The target is thymidylate kinase from Cyanobacteriota.

Target sequence: MRGRFLVLEGIDGCGKTTQLKALADWLPASGLMPSGAQLITTREPGGTALGQALRQLLLHPPEEQAPATRAELLLYAADRAQHVQTRLEPALAAGDWVLSDRYCGSTAAYQGYGRGLDLDLITQLEQLATAGLQPDLCLWLELSPELAAQRRSGQQQDRIEAEGLAFLARVHQGFAELSQRPLWRRVDASLPPEQVHQQVQHLVREGLELAL

Starting binder sequence: MTHRERLLALLRRIVGDDPIVYFAGGIFIAAADPENSPEARELIARGLKNLKAAIRGEDGEDFDFLR

The predicted pose of the binder on its target:
Amino acid sequence: MRGRFLVLEGIDGCGKTTQLKALADWLPASGLMPSGAQLITTREPGGTALGQALRQLLLHPPEEQAPATRAELLLYAADRAQHVQTRLEPALAAGDWVLSDRYCGSTAAYQGYGRGLDLDLITQLEQLATAGLQPDLCLWLELSPELAAQRRSGQQQDRIEAEGLAFLARVHQGFAELSQRPLWRRVDASLPPEQVHQQVQHLVREGLELAL
Amino acid sequence: MTHRERLLALLRRIVGDDPIVYFAGGIFIAAADPENSPEARELIARGLKNLKAAIRGEDGEDFDFLR
């Protein structure tokens, strides 16, 4: 039986790292996974050896010059293509489950809504990069850009995090629109972490049971 | 159209005169190769080398993946 593919999305500062760890600890013990299935946690960019090199260039380029927006898009697509082909698809085909920190939703939100690149172009690119692989469930950890920025105040920022509130607001709007899709669920990430995790557990049970 | 032909057609719509975009496109084509061929691995290595040089404002080696 093919494994399940789950994705967490959200702007930086939304608590995604905390919730990803809690979900990864809970899911094998939840009774949802078939006997003998393993849970593989991963991230984008950086889920493969190529992806690690690309992540460095995208987030911490060696010069003060950011790559052009179209180059940024192509590098994220390259990371995803290798990640899908060499890690995600083999694991899922073997019956293992995958939990990914970001996927196609991030590119649509950041490069599409945030940077202003053509969403239809991004969709065509993603179809080729992913070979049609879609998540079984995507959880959007919703937090206002202002609250996310407050949680990150005074911390060192990568190139994407340094874009400011107007950019983050466009990204947030992008996730809000994406979250209306059938396999997406909205999580109120403004709640205390324990309550956020309880909401995540409920949505995972509901979302995967309905898909069965 | 073949998978590679579709990739190249899409990339020609994205790639302009910017060498950073050009080399990023080459890396994407190679990374999306469903066979993960030795040629694709060589293209990745050359693409990364040229991309890093372009970011530094340096001349890269000849690298034509769009023909």
């Amino acid at each position: 039986m093919r494994g399940r593919f789950l994705v967490l999305e959200g702007i930086d500062g939304c608590g995604k790292t905390t919730q990803l760890k809690a979900l990864a600890d809970w899911l094998p013990a939840s009774g949802l996974m078939p006997s003998g299935a393993q849970l593989i946690t991963t991230r984008e960019p950086g889920g493969t050896a190529l992806g690690q090199a690309l992540r460095q260039l995208l987030l911490h380029p060696p010069e003060e010059q950011a790559p052009a927006t179209r180059a940024e898009l192509l590098l994220y697509a390259a990371d995803r293509a290798q990640h899908v082909q060499t890690r995600l698809e083999p694991a899922l085909a073997a019956g293992d489950w995958v939990l990914s920190d970001r996927y196609c939703g991030s590119t649509a939100a950041y490069q599409g809504y945030g940077r202003g690149l053509d969403l239809d172009l991004i969709t065509q690119l993603e179809q080729l990069a992913t070979a049609g692989l879609q998540p079984d469930l995507c959880l959007w950890l919703e937090l206002s850009p202002e609250l996310a920025a407050q949680r990150r105040s005074g911390q060192q920022q990568d190139r994407i995090e340094a874009e400011g509130l107007a950019f983050l607001a466009r990204v947030h709007q992008g996730f809000a629109e994406l979250s209306q899709r059938p396999l997406w669920r909205r999580v109120d990430a403004s709640l205390p972490p324990e309550q956020v995790h309880q909401q995540v557990q409920h949505l995972v049970r509901e979302g995967l049971e309905l898909a069965l | 159209m073949t998978h590679r032909e579709r990739l190249l057609a899409l990339l020609r719509r994205i790639v302009g005169d910017d060498p950073i975009v050009y080399f990023a496109g080459g890396i994407f084509i190679a990374a999306a190769d469903p066979e993960n061929s030795p040629e694709a691995r060589e293209l990745i290595a050359r693409g990364l080398k040229n991309l890093k040089a372009a970011i530094r404002g340096e001349d890269g080696e000849d690298f034509d993946f769009l023909r």

All structures and outcomes here are computed rather than measured, so each statement about binding is a prediction from a modelled interface.

The first mutant carries V21L on the binder's second helix and is less likely to bind, by the model. Val21 rests against the target's Arg70 and Ala71, and leucine keeps both partners. Elsewhere, binder Ala24 loses target Ala71, while new contacts form with target Leu50, Ala53 and Ala81. The longer side chain may nudge the helix into a poorer fit. The starting sequence remains the working design.

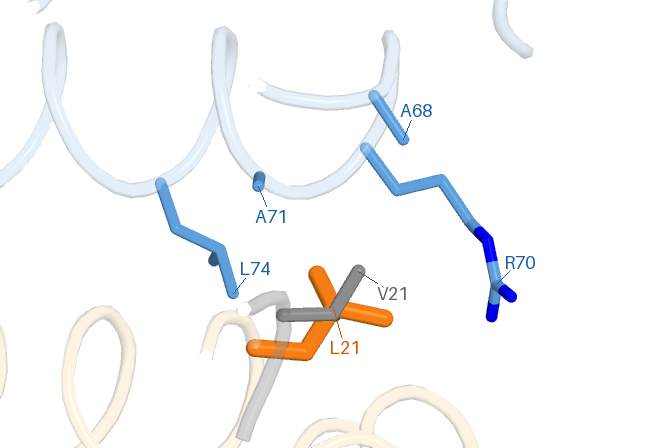
The V21L swap beside target Ala68, Arg70, Ala71 and Leu74, with the old side chain in gray, the new one in orange and target residues in blue. In every panel, a dashed line is a polar contact in that particular model; a bond that most other predictions lack is treated as absent in the text.

Combining V21K with D33E is strongly disfavored by the calculation. In the working design, Val21 meets target Arg70 and Ala71, and the loop residue Asp33 makes a backbone hydrogen bond to target Gln85. The mutant cannot be placed reliably, so its contacts are unknown. A long, positive lysine near Arg70 is a plausible cause, though the two swaps are not separated.

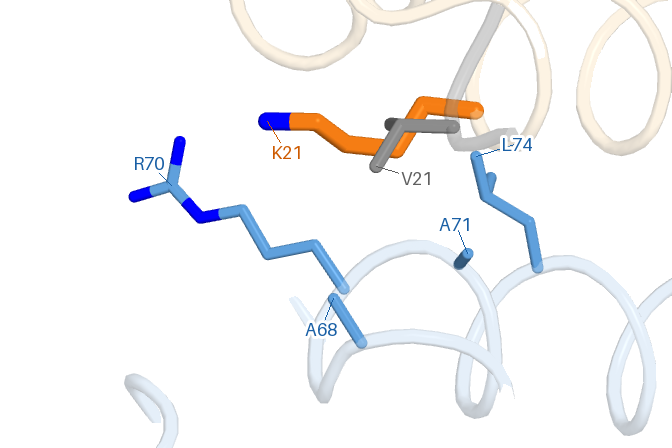
The V21K swap with target Ala68, Arg70, Ala71 and Leu74.

With L10T and A24L together, predicted affinity decreases sharply. Binder Leu10, on the first helix, normally lies against target Leu121, Gln124, Leu125 and Leu128, while Ala24, on the second, sits against target Ala71, Leu74 and Leu75. No dependable complex emerges. Threonine may supply too little nonpolar surface, leucine may overfill the alanine's space, or both.

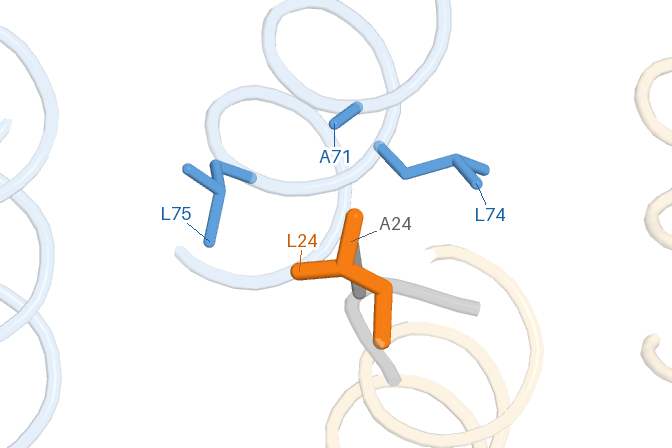
The A24L swap with target Ala71, Leu74 and Leu75.

On its own, V21W is predicted to destabilize the complex severely. Valine's fit against target Arg70 and Ala71 gives way to an uncertain arrangement. Taken with the leucine result, this suggests that the site has little room for anything larger than valine, even a hydrophobic side chain.

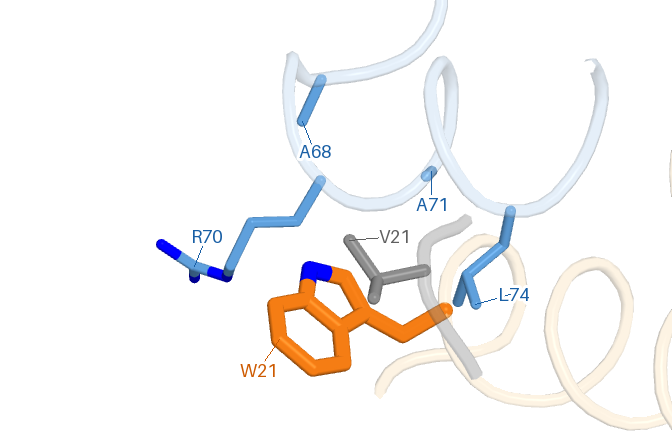
The V21W swap near target Ala68, Arg70, Ala71 and Leu74.

D33A is disfavored by the calculation. Alanine keeps the backbone hydrogen bond to target Gln85, and binder Ile55 gains a contact with target Gln65, so the contacts do not explain the decline. Aspartate may help shape the binder's own loop.

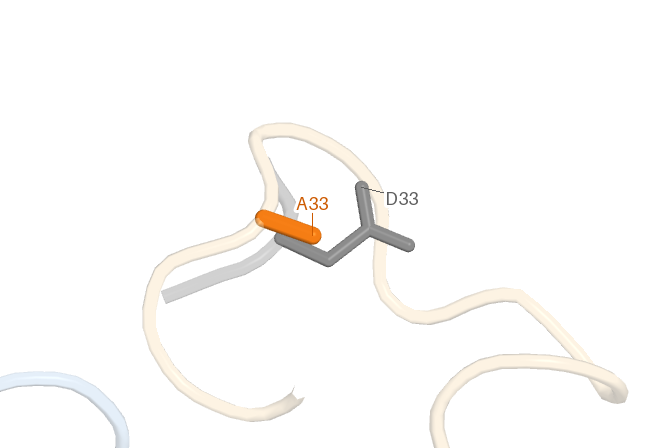
The D33A swap, with no target residue close enough to be drawn.

The V21Y mutant is far less likely to bind, by the model. It has no trustworthy placement to compare with valine's contacts at target Arg70 and Ala71. An aromatic ring can stack against arginine, but here its bulk probably outweighs any such benefit.

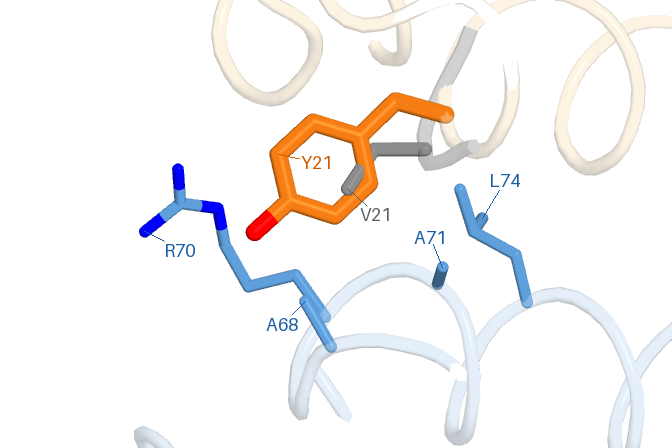
The V21Y swap near target Ala68, Arg70, Ala71 and Leu74.

Pairing F28E with L48K brings a large decrease in predicted affinity. Binder Phe28 bridges two target helices, touching Ala77 and Ala78 on one and Leu125 and Ala129 on the other, while Leu48, on the binder's third helix, meets target Leu50. The model finds no convincing position for the mutant. Both swaps would put charge against nonpolar surface, where shedding water is costly, and either could be responsible.

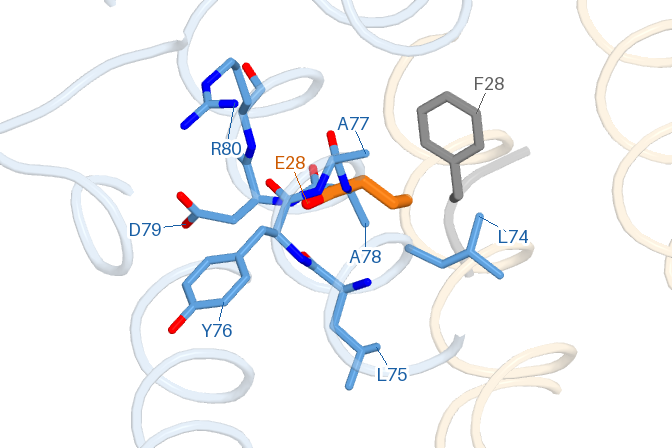
The F28E swap laid onto the earlier design's pose, with target residues Leu74 through Arg80.

A31I, on the second helix, is heavily disfavored by the calculation. Ala31 touches only target Ala78, whereas isoleucine also reaches Leu50, Ala81 and Gln82. It makes a backbone hydrogen bond to target Gln85 as binder Asp33 loses its own. The added contacts may reflect crowding, with a branched side chain wedged where the helices need to approach closely.

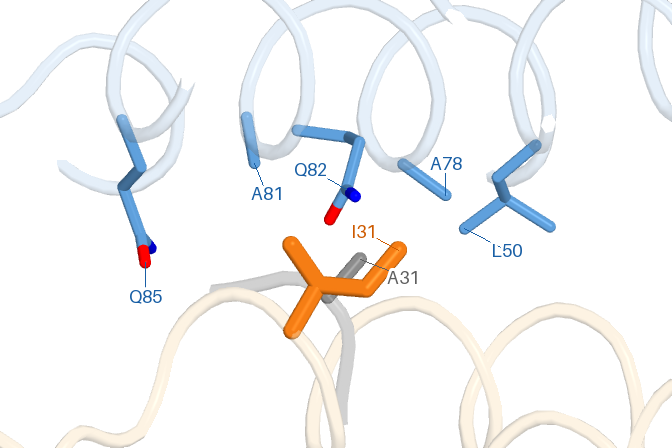
The A31I swap among target Leu50, Ala78, Ala81, Gln82 and Gln85.

With L7T on the first helix, predicted affinity increases. Leu7 lies against target Leu128, which threonine only grazes. Binder Arg6 also loses Leu128, while Ala31 gains target Gln82. These contacts do not readily explain the gain, although a smaller residue might let the binder settle differently. This mutant becomes the working design.

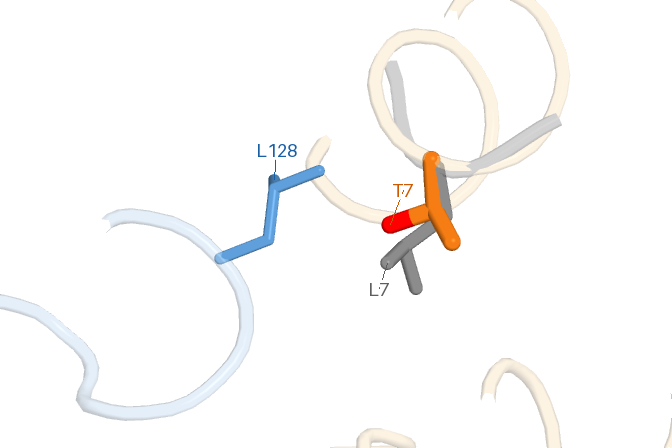
The L7T swap beside target Leu128.

Together, I44A and I55M on the third helix are predicted to stabilize the complex. Alanine gives up most of Ile44's contact with target Leu50. Where Ile55 touches only target Pro62, methionine also reaches Leu57, Pro61 and Gln65. Binder Ile27 gains target Leu54 and binder Asn36 makes a backbone hydrogen bond to Gln85, while Ala31 loses target Gln82. Flexible methionine may follow the target's loop better, but neither swap is tested alone. Both are carried forward.

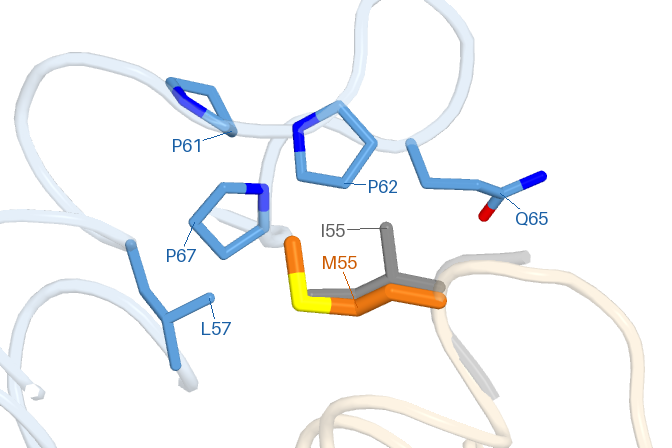
The I55M swap with target Leu57, Pro61, Pro62, Gln65 and Pro67.

The G60T mutant is more likely to bind, by the model. Neither residue at this loop position keeps a lasting contact with the target, and the only change elsewhere is that binder Leu10 loses target Leu121. The contacts leave the result unexplained, though threonine may restrain a flexible backbone. The working design now includes G60T.

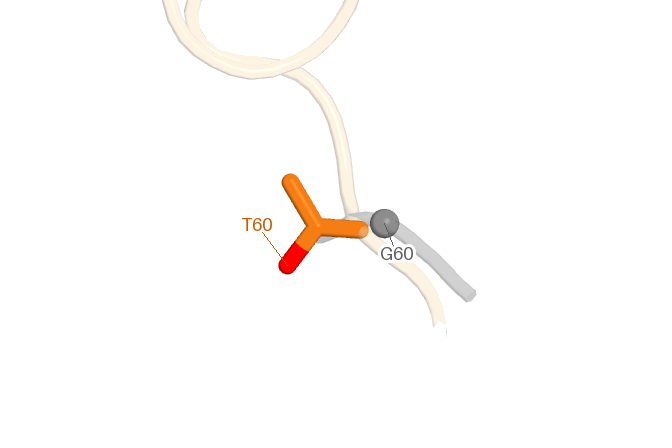
The G60T swap, with no target residue near enough to be drawn.

T7I combined with A31Q is predicted to destabilize the complex greatly. Isoleucine restores fuller contact with target Leu128, and binder Leu10 regains Leu121. Glutamine extends beyond alanine's partner, target Ala78, to Leu50 and Gln82. The resemblance to A31I suggests crowding at position 31, although T7I may contribute. The working design keeps Thr7 and Ala31.

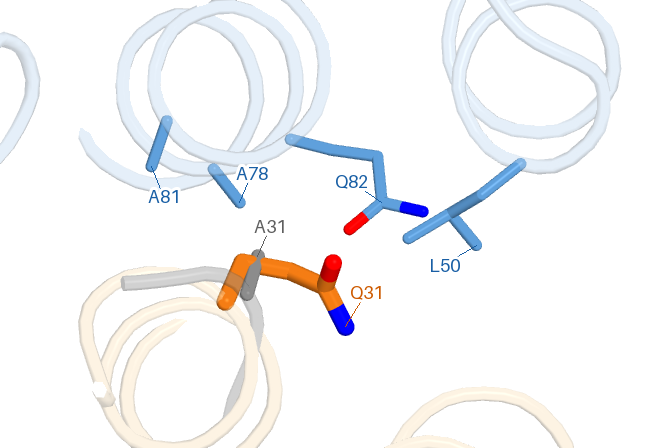
The A31Q swap among target Leu50, Ala78, Ala81 and Gln82.

For L10A with I27A, predicted affinity decreases steeply. Leu10's contacts with target Gln124, Leu125 and Leu128 shrink to a light touch on Leu128. Position 27 loses target Leu54 and merely brushes Ala78. Binder Leu11 gains target Leu74, and Ala31 makes a backbone hydrogen bond to target Gln85, but these apparently cannot replace the nonpolar surface removed by the pair.

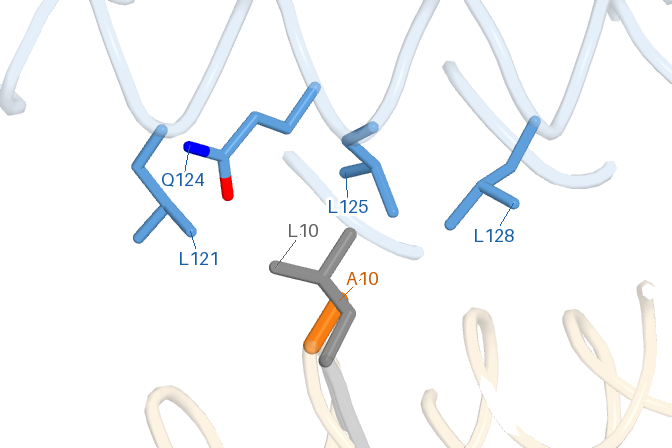
The L10A swap with target Leu121, Gln124, Leu125 and Leu128.

H3L is disfavored by the calculation. Histidine and leucine alike only skim target Leu128, so the extra hydrophobicity probably finds little to bury against. Binder Thr7 gains contact with Leu128 and Asn36 hydrogen bonds to target Gln82, neither of which accounts for the decline. His3 stays.

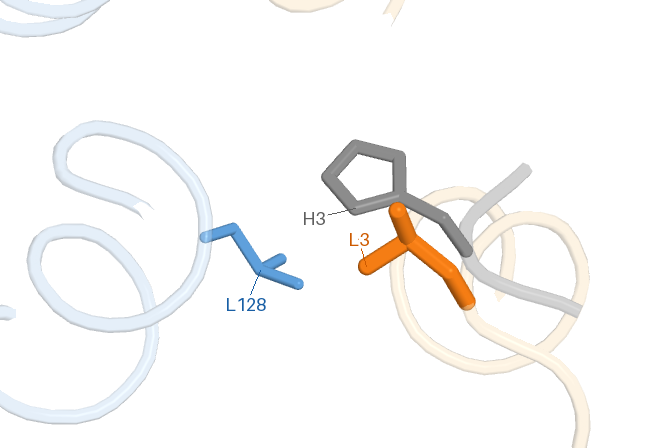
The H3L swap beside target Leu128.

G47A, in the third helix, leaves predicted affinity about the same. Neither glycine nor alanine consistently touches the target. New contacts between binder Leu11 and target Leu74, and between binder Ile27 and target Ala78, bring no clear benefit, and the swap is not kept.

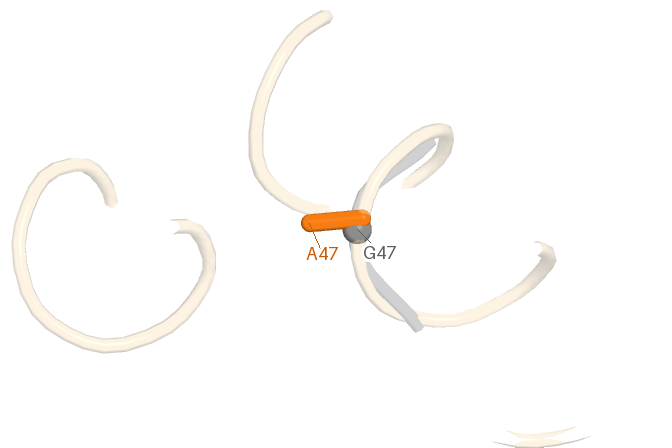
The G47A swap, with no target residue close enough to be drawn.

The mutant carrying L10F and F28I is much less likely to bind, by the model. Phe10 keeps leucine's partners and adds target Leu121. Ile28 retains target Ala77 and Ala78 and adds Leu74, but loses Leu125, Leu128 and Ala129. Binder His3 and Ile27 gain contacts, while Ile14, Ala24 and Ala31 lose target Arg70, Ala71 and Ala78, respectively. Losing the ring that bridges two target helices is a plausible cause, though bulk at position 10 may also matter. Neither swap is kept.

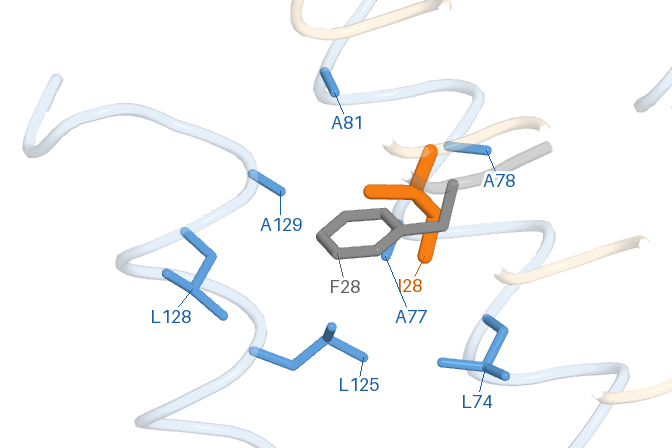
The F28I swap with target Leu74, Ala77, Ala78, Ala81, Leu125, Leu128 and Ala129.

The best design overall carries L7T, I44A, I55M and G60T. The calculation strongly favors it over the start and models its interface with confidence.

Final binder sequence: MTHRERTLALLRRIVGDDPIVYFAGGIFIAAADPENSPEARELAARGLKNLKAAMRGEDTEDFDFLR

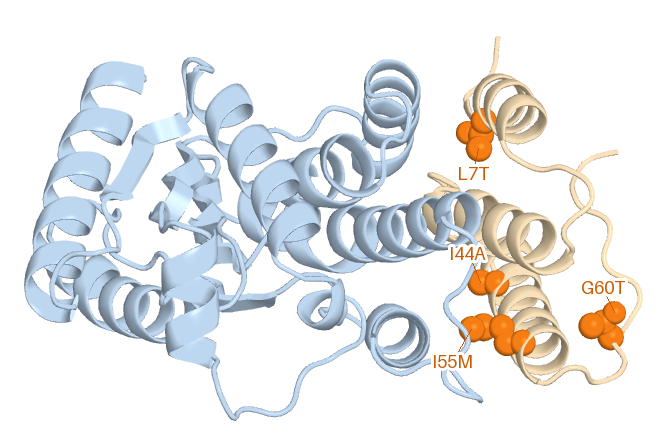
The whole final complex, with the target in pale blue, the binder in pale orange and side chains that differ from the start as orange spheres.

The predictions favor a binder that covers this target's nonpolar helical surface with carefully sized side chains. Binder Phe28 spans from target Ala77 and Ala78 to Leu125, Leu128 and Ala129, flanked by aliphatic residues at binder positions 10 and 27, although the evidence for all three comes from paired swaps. Binder Ile14 and Leu51 add nonpolar contact and Arg13 hydrogen bonds to target Gln124, but these remain untested.

Along the second helix, the model prefers compact residues: valine at 21, alanine at 31 and, less certainly, alanine at 24. It also favors threonine at 7 and 60, aspartate at 33, and methionine at 55 against target Pro61 and Pro62 when paired with alanine at 44. The predictions argue against added bulk at 21 or 31, charge facing the nonpolar patches, and trimming 10 and 27 together. Extra contacts alone are a poor reason to keep a swap, since several disfavored mutants gain them.